Nanobody design against an Amycolatopsis anti-sigma factor antagonist

The target is an anti-sigma factor antagonist from Amycolatopsis, possibly a single domain of it: MTSGLTCTWSTPSADTARVEVVGDLEFATAGLLLRLVTDRLADHPGVREVHLDCGEIGFCDSSGLSELLKVHRAVVGTGRRLRLDNRKPALDRLLALTGTARYLTGETTDSRVVRDS

The starting nanobody, numbered sequentially like the target rather than by an antibody scheme, is: EVQLVESGGGLVQPGGSLRLSCAASGVTGRILSMGWFRQAPGKGREFVATHFDLGRSSRTNYADSVKGRFTISRDNAGNSVYLQMNSLRAEDTAVYYCLFEVLSLGGGVYPLNYWGQGTQVTVSS

Here is the predicted structure of the unmutated complex.
Amino acid sequence: MTSGLTCTWSTPSADTARVEVVGDLEFATAGLLLRLVTDRLADHPGVREVHLDCGEIGFCDSSGLSELLKVHRAVVGTGRRLRLDNRKPALDRLLALTGTARYLTGETTDSRVVRDS
Amino acid sequence: EVQLVESGGGLVQPGGSLRLSCAASGVTGRILSMGWFRQAPGKGREFVATHFDLGRSSRTNYADSVKGRFTISRDNAGNSVYLQMNSLRAEDTAVYYCLFEVLSLGGGVYPLNYWGQGTQVTVSS
């Protein structure tokens, strides 16, 4: 299938995996990322952190957001941690508008002022 | 238990109109999207339209084959979704299914997909 999505798994260390996600997360590509992640985690029981590299994600619709939530469940449900690295502003805005940013990333999408004194 | 029931299908001549309805019961959690898919005999299920709930706004998408002819909408309570189908053609003949994507908020945020039973649309002279 020639899809608008390419996902590439690598293991930069024994306990860390990286998945580069290139293209669109939409209905036509739904399931591809989840299947890759679940299959590779089964083959790599020592992986404790999974980093999705989101820097080349283009369009993301409701099916794409659902895919990210399912991947989050699949990773975290096994006691592992998920990171969504290199998010572009468009993805951050989608996560903020849908109220899913804290759940998926652990932080807000707005700037923060961390100052005492 | 969540149940979705489609209605409004039937036999219509080319150029005619139909309005499909999908009523949900038992939905708990946040409805992320509501949509319509269709399946002609011997073919795969294909996307028709979605209404994506972005909180204070929404985004609708349509398959190219129906754009300008079909309109997706929802009721105020959010338990029903509609598909207004105008200028119907023979190739629109299919079983139409609704889909609700719902975020369950129990012990986490989980997307759950609920499909209706389907309603037949037949466009024939």

All structures here are predicted, and every effect comes from comparing modelled interfaces rather than from measurement.

1. With the starting design as the reference, what does p.Pro111Val do in CDR3, where proline rests against the target's Ser66, Leu69 and Lys70? The replacement is predicted to diminish binding, and the model cannot place the variant reliably. Proline restricts the backbone, so removing it may leave this version of the loop too loose.

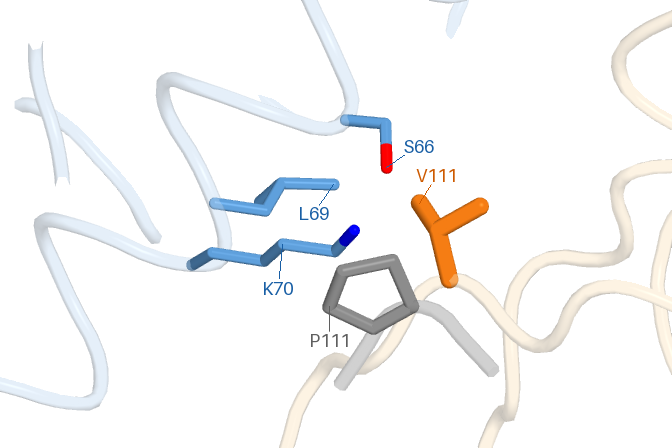
The p.Pro111Val site with target Ser66, Leu69 and Lys70, showing the old side chain in gray, the new in orange and target residues in blue. These views use one predicted model apiece and draw its polar contacts as dashes; the text counts only contacts that most of the models share.

2. Binder Ser33 in CDR1 grazes the target's Ser62, and Leu54 in CDR2 grazes its Leu94, Leu97 and Thr98. How do p.Ser33Thr and p.Leu54Thr fare together? They bring a large predicted loss, with no dependable binding mode. Threonine may be too polar beside the target's leucines, but this step cannot separate the two replacements.

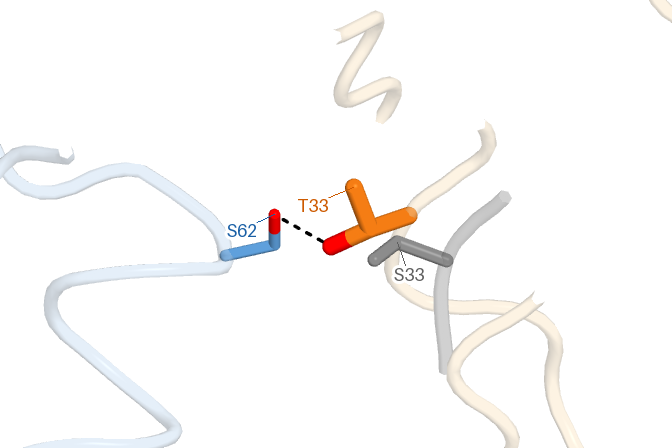
The p.Ser33Thr replacement beside target Ser62.

3. Binder Arg30 in CDR1 lies against target Thr98 and hydrogen-bonds to its backbone, while Pro111 meets target Ser66, Leu69 and Lys70. What follows from p.Arg30His with p.Pro111Thr? Affinity is expected to fall sharply, and the docking becomes uncertain. Histidine may lack arginine's reach, and threonine puts a hydroxyl near a leucine; either could matter.

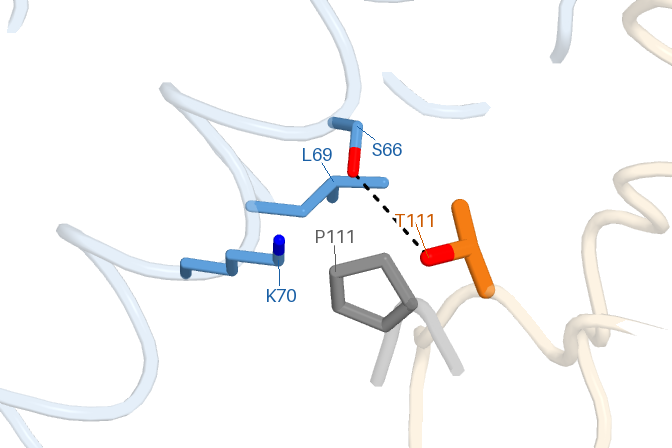
The p.Pro111Thr replacement with target Ser66, Leu69 and Lys70.

4. In CDR3, Leu103 brushes the target's Leu69 and Thr100, while Val109 contacts its Leu69 and Tyr103 and makes a backbone hydrogen bond to that tyrosine. What is the effect of p.Leu103Pro with p.Val109Thr? The pair is predicted to diminish binding greatly, leaving no trustworthy arrangement. Proline may bend the loop awkwardly at 103, or threonine may be too polar for the patch facing 109.

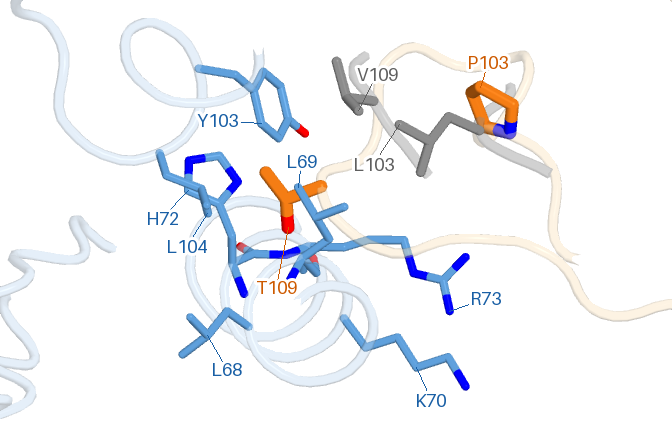
The p.Val109Thr and p.Leu103Pro variant laid onto the reference pose, near target Leu69, Arg73 and Tyr103.

5. What does p.Ser33Thr do alone, given the serine's faint contact with target Ser62? The predicted loss is large, and the binder finds no settled position. This replacement would therefore suffice to account for step 2. So slight a contact does not explain the result, though the extra methyl group may fit poorly in the starting design's arrangement.

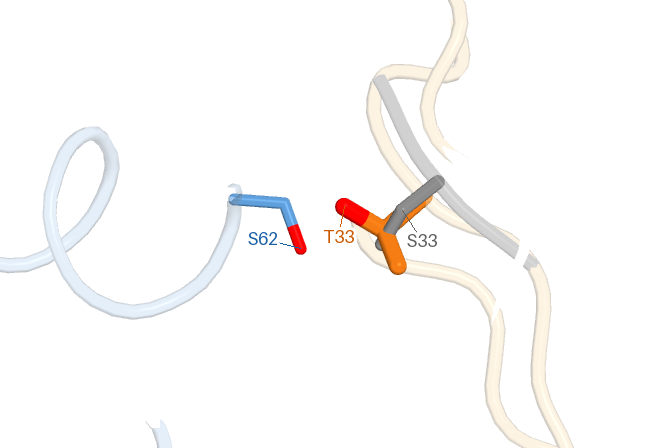
The p.Ser33Thr variant laid onto the reference pose, beside target Ser62.

6. Binder Leu32 sits against the target's Ser62 and Leu65, and its neighbor Ser33 only skims Ser62. How does p.Leu32Ala combined with p.Ser33Asp turn out? It is expected to reduce affinity severely, and the modelled complex is unreliable. Alanine gives up nonpolar surface and aspartate brings negative charge near target Asp61, both plausible costs.

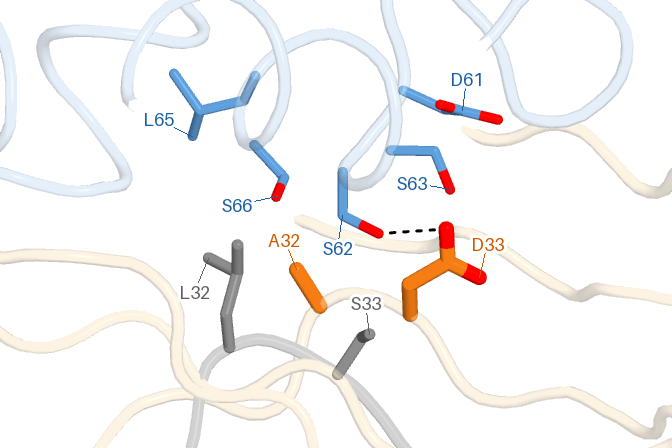
The p.Ser33Asp and p.Leu32Ala replacements with target Asp61, Ser62 and Leu65.

7. Phe52 in CDR2 touches the target's Asp61, Ser62, Leu94 and Thr98. What happens with p.Phe52Trp? A steep predicted loss follows, with no convincing placement. The larger ring system probably fits badly where the target's loop meets its helices.

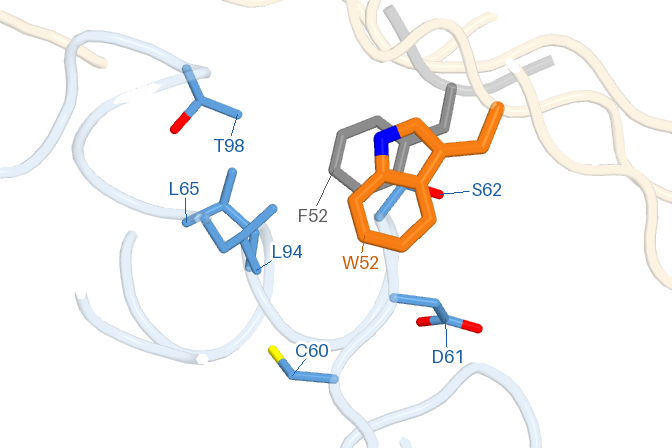
The p.Phe52Trp replacement among target Asp61, Ser62, Leu94 and Thr98.

8. Binder Val109 meets target Leu69 and Tyr103, bonding to the latter through its backbone, and Pro111 meets target Ser66, Leu69 and Lys70. What comes of swapping them through p.Val109Pro and p.Pro111Val? The swap is predicted to boost binding and becomes the reference. Pro109 lies against target Leu69, Thr100 and Tyr103, with a backbone hydrogen bond to Arg73, while Val111 covers target Leu65 and Ser66. Binder Leu103 gains target Thr98 and Thr100, although Arg30 loses its bond to Thr98 and Leu32 leaves Leu65. Since Val111 alone was a predicted loss, Pro109 appears to make the difference, perhaps by stiffening the loop in a shape that suits the helices.

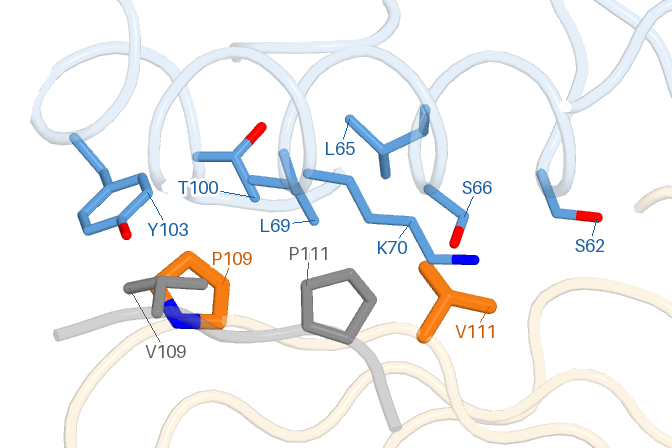
The p.Val109Pro and p.Pro111Val replacements with target Leu65, Ser66, Leu69, Thr100 and Tyr103.

9. In CDR3, Gly106 has no consistent target contact and Tyr110 leans on target Arg73. What do p.Gly106Arg and p.Tyr110Glu do? They are expected to enhance affinity, and both join the reference. Arg106 makes no lasting contact either, and Glu110 only grazes target Leu69 and Arg73. A negative charge near that arginine could help, but the contacts do not explain the predicted gain or assign it to either replacement.

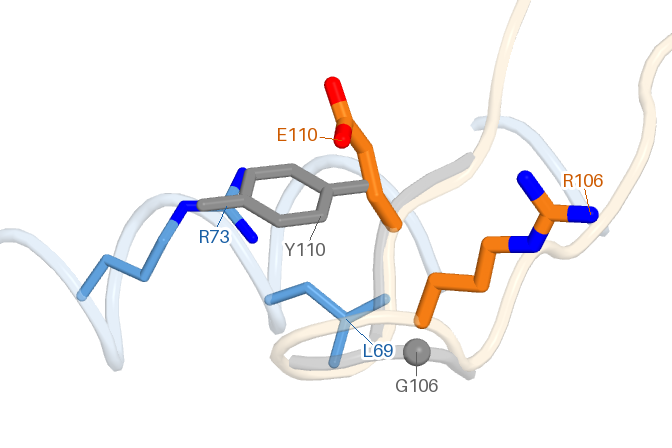
The p.Tyr110Glu and p.Gly106Arg replacements with target Leu69 and Arg73.

10. Binder Arg59 in CDR2 now rests on the target's Phe59, and Pro109 contacts target Leu69, Thr100 and Tyr103, with its backbone bonded to Arg73. How does the design respond to p.Arg59Val and p.Pro109Met? Predicted binding drops heavily, and no clear pose emerges. Losing proline's rigidity is a likely cause, given step 8, though the shorter valine may contribute.

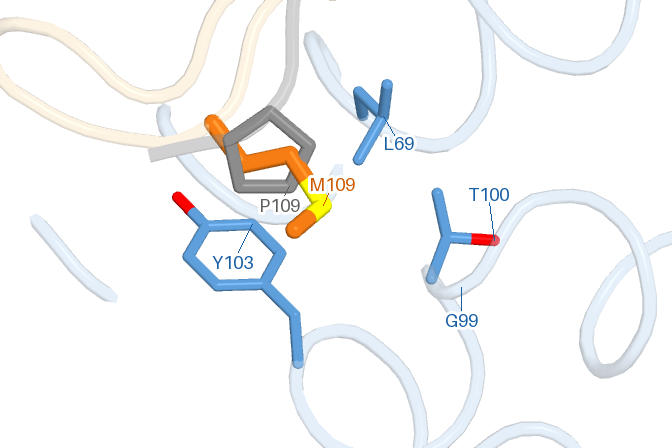
The p.Pro109Met replacement with target Leu69, Thr100 and Tyr103.

11. In the present reference, binder Ser33 hydrogen-bonds to target Ser62. What does p.Ser33Thr do here? It gives a predicted gain and is carried forward. Threonine keeps the bond, and its branched side chain may hold the hydroxyl more steadily. The contrast with step 5 suggests that the methyl group fits only once the CDR3 replacements have adjusted how the binder sits.

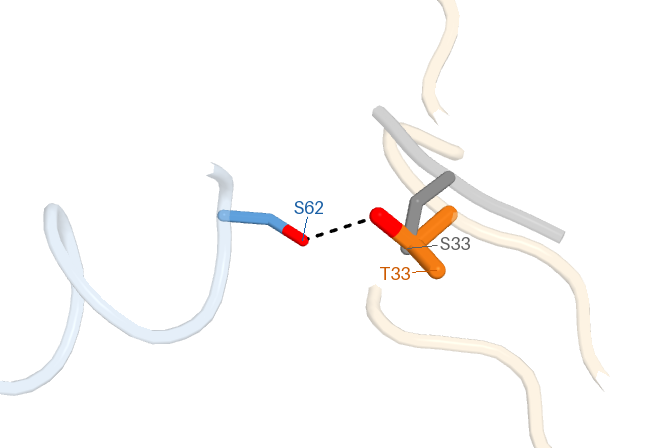
The p.Ser33Thr replacement next to target Ser62.

12. Binder Phe52 now touches target Asp61 and Ser62, and Val111 touches target Leu65 and Ser66. What results from p.Phe52Val with p.Val111Thr? The pair is expected to reduce affinity drastically, and the binder's placement becomes doubtful. Removing the ring may leave a gap, while threonine adds polarity beside Leu65; their shares are unknown.

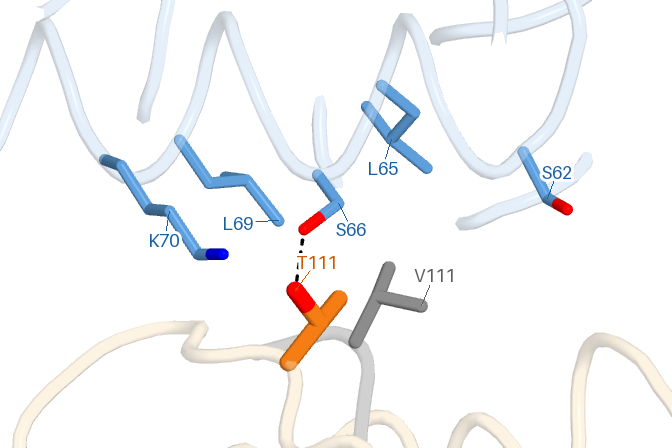
The p.Val111Thr replacement with target Leu65, Ser66 and Leu69.

13. Binder Thr33 hydrogen-bonds to target Ser62. How does p.Thr33His compare? It is predicted to diminish binding greatly. Histidine retains the bond and also presses against Ser62, while binder Phe52 loses target Asp61 and picks up Leu94. The bulkier ring seems to disturb nearby packing, so keeping a hydrogen bond is not enough.

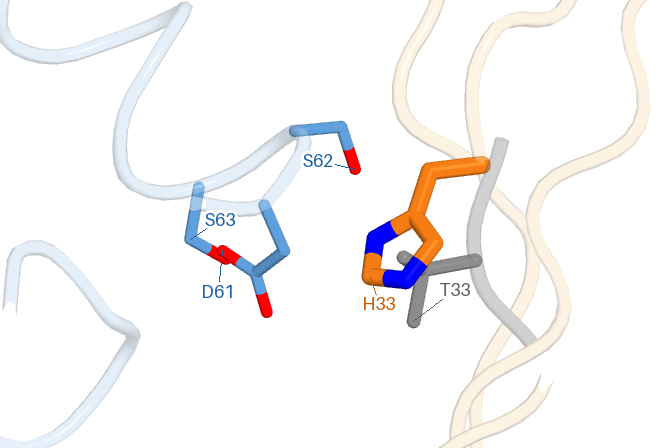
The p.Thr33His replacement with target Asp61, Ser62 and Ser63.

14. In CDR3, Glu101 lies against target Ser62 and hydrogen-bonds to both Ser62 and Ser63, whereas Ser104 has no regular target contact. What do p.Glu101Ala and p.Ser104Ile bring? They are expected to enhance affinity, making this the new reference. Ala101 hardly reaches Ser62 and Ile104 forms no stable contact, but binder Thr33 and Leu99 now meet target Phe27. Removing a bulky, charged group may let the surfaces close together, though a contribution from Ile104 cannot be excluded.

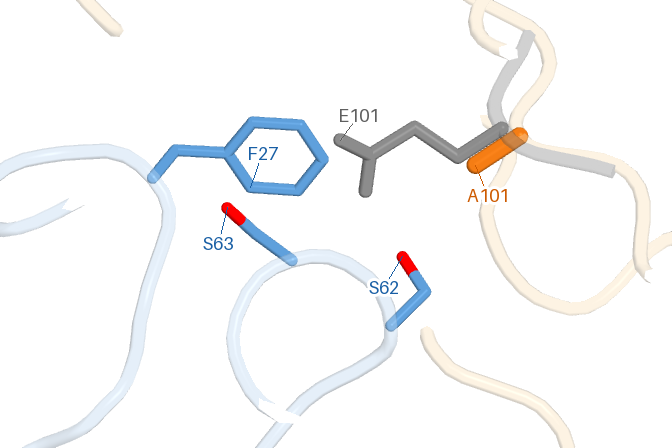
The p.Glu101Ala replacement with target Phe27, Ser62 and Ser63.

15. Binder Phe52 now contacts target Phe59, Asp61 and Ser62, and Leu54 contacts target Leu94 and Leu97. What is the outcome of p.Phe52Trp with p.Leu54Val? It is a predicted loss. Trp52 keeps Phe59 and Asp61 but trades Ser62 for Leu94, and Val54 still reaches both leucines. Step 7 makes tryptophan's bulk the likelier cause, although valine may pack less snugly.

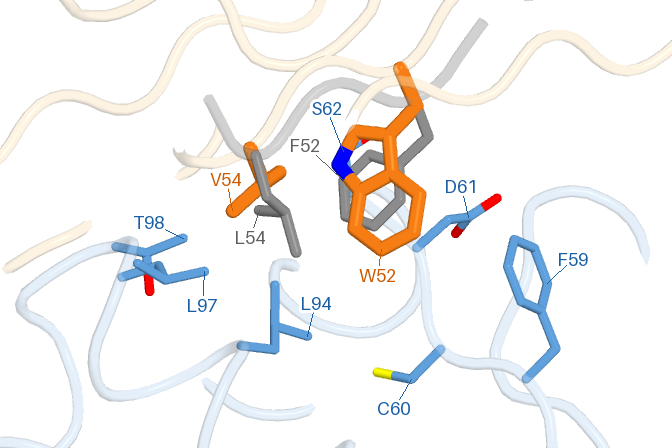
The p.Phe52Trp and p.Leu54Val replacements with target Phe59, Asp61, Ser62, Leu94 and Leu97.

16. With binder Leu54 on target Leu94 and Leu97, and binder Arg59 on target Phe59, what do p.Leu54Ile and p.Arg59Asp change? Predicted binding stays about level, and the reference is kept. Ile54 holds both leucines and adds target Thr98, while Asp59 scarcely reaches Phe59. Binder Thr33 loses target Phe27, and Phe52 loses target Phe59. The effects may cancel, or both positions may be fairly tolerant.

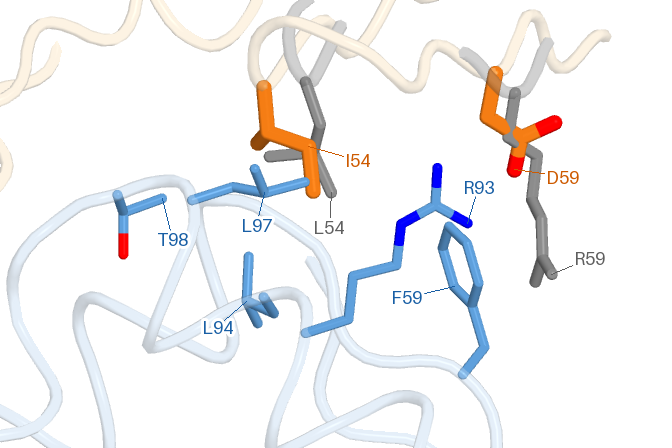
The p.Leu54Ile and p.Arg59Asp replacements with target Phe59, Leu94, Leu97 and Thr98.

17. Binder Phe52 meets target Phe59, Asp61 and Ser62, and Ala101 just skims Ser62. How do p.Phe52Tyr and p.Ala101Arg fare? A large loss is predicted. Tyr52 no longer touches target Phe59, while Arg101 contacts Ser62 and Ser63 and hydrogen-bonds to the latter. Binder Leu54 gains target Thr98 and Leu103 gains Thr100, but Thr33 and Leu99 both lose target Phe27. A long side chain at 101 may prop the surfaces apart, as glutamate seemed to, though the tyrosine hydroxyl could also interfere.

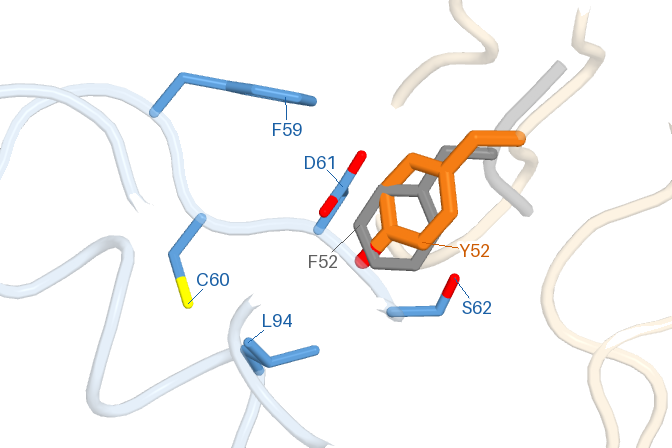
The p.Phe52Tyr replacement with target Phe59, Asp61 and Ser62.

18. Binder Phe52 touches target Phe59, Asp61 and Ser62, and binder Arg59 shares that phenylalanine. What about p.Phe52Trp with p.Arg59Tyr? This step is expected to reduce affinity. Trp52 keeps all three contacts and adds target Leu94, and Tyr59 stays on Phe59, so the contacts alone do not explain it. Every variant carrying Trp52 is a predicted loss, which points toward crowding without clearing Tyr59.

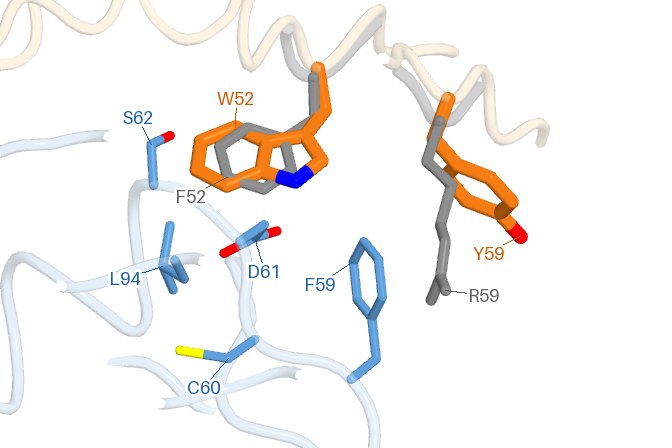
The p.Phe52Trp and p.Arg59Tyr replacements with target Phe59, Asp61, Ser62 and Leu94.

The best design is the reference from step 14, which has a confidently modelled interface and a large predicted gain over the start. It carries p.Ser33Thr, p.Glu101Ala, p.Ser104Ile, p.Gly106Arg, p.Val109Pro, p.Tyr110Glu and p.Pro111Val.

Its sequence is: EVQLVESGGGLVQPGGSLRLSCAASGVTGRILTMGWFRQAPGKGREFVATHFDLGRSSRTNYADSVKGRFTISRDNAGNSVYLQMNSLRAEDTAVYYCLFAVLILRGGPEVLNYWGQGTQVTVSS

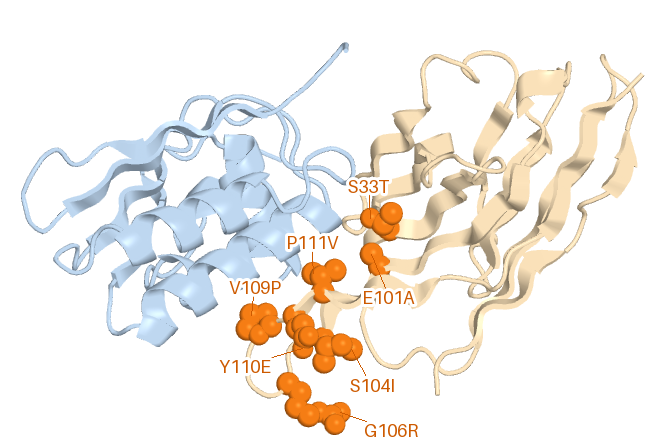
The whole final complex, with the target pale blue, the binder pale orange and side chains that differ from the start as orange spheres.

Against the target's helices, the predictions favor a rigid CDR3 with compact, nonpolar contacts: Pro109 on Leu69, Thr100 and Tyr103, paired with Val111 on Leu65 and Ser66, and supported by Leu103 on Thr98. Around target Ser62 they favor small side chains, with a hydrogen-bonding threonine at binder position 33 once CDR3 is remodelled, and alanine at 101. That arrangement appears to let binder Thr33 and Leu99 join Phe37 on target Phe27.

Phenylalanine is preferred at binder position 52, against the target's Phe59, Asp61 and Ser62, and an aliphatic residue suits position 54, facing Leu94 and Leu97. Binder Arg30 and Ser57 add hydrogen bonds to the target's Leu97 backbone and Arg93, respectively. The predictions discourage histidine at 33, tryptophan at 52 and Val111 without Pro109. Less certainly, since these come from paired replacements, they also discourage long charged side chains at 101, other substitutes for Phe52, and threonine at 109 or 111.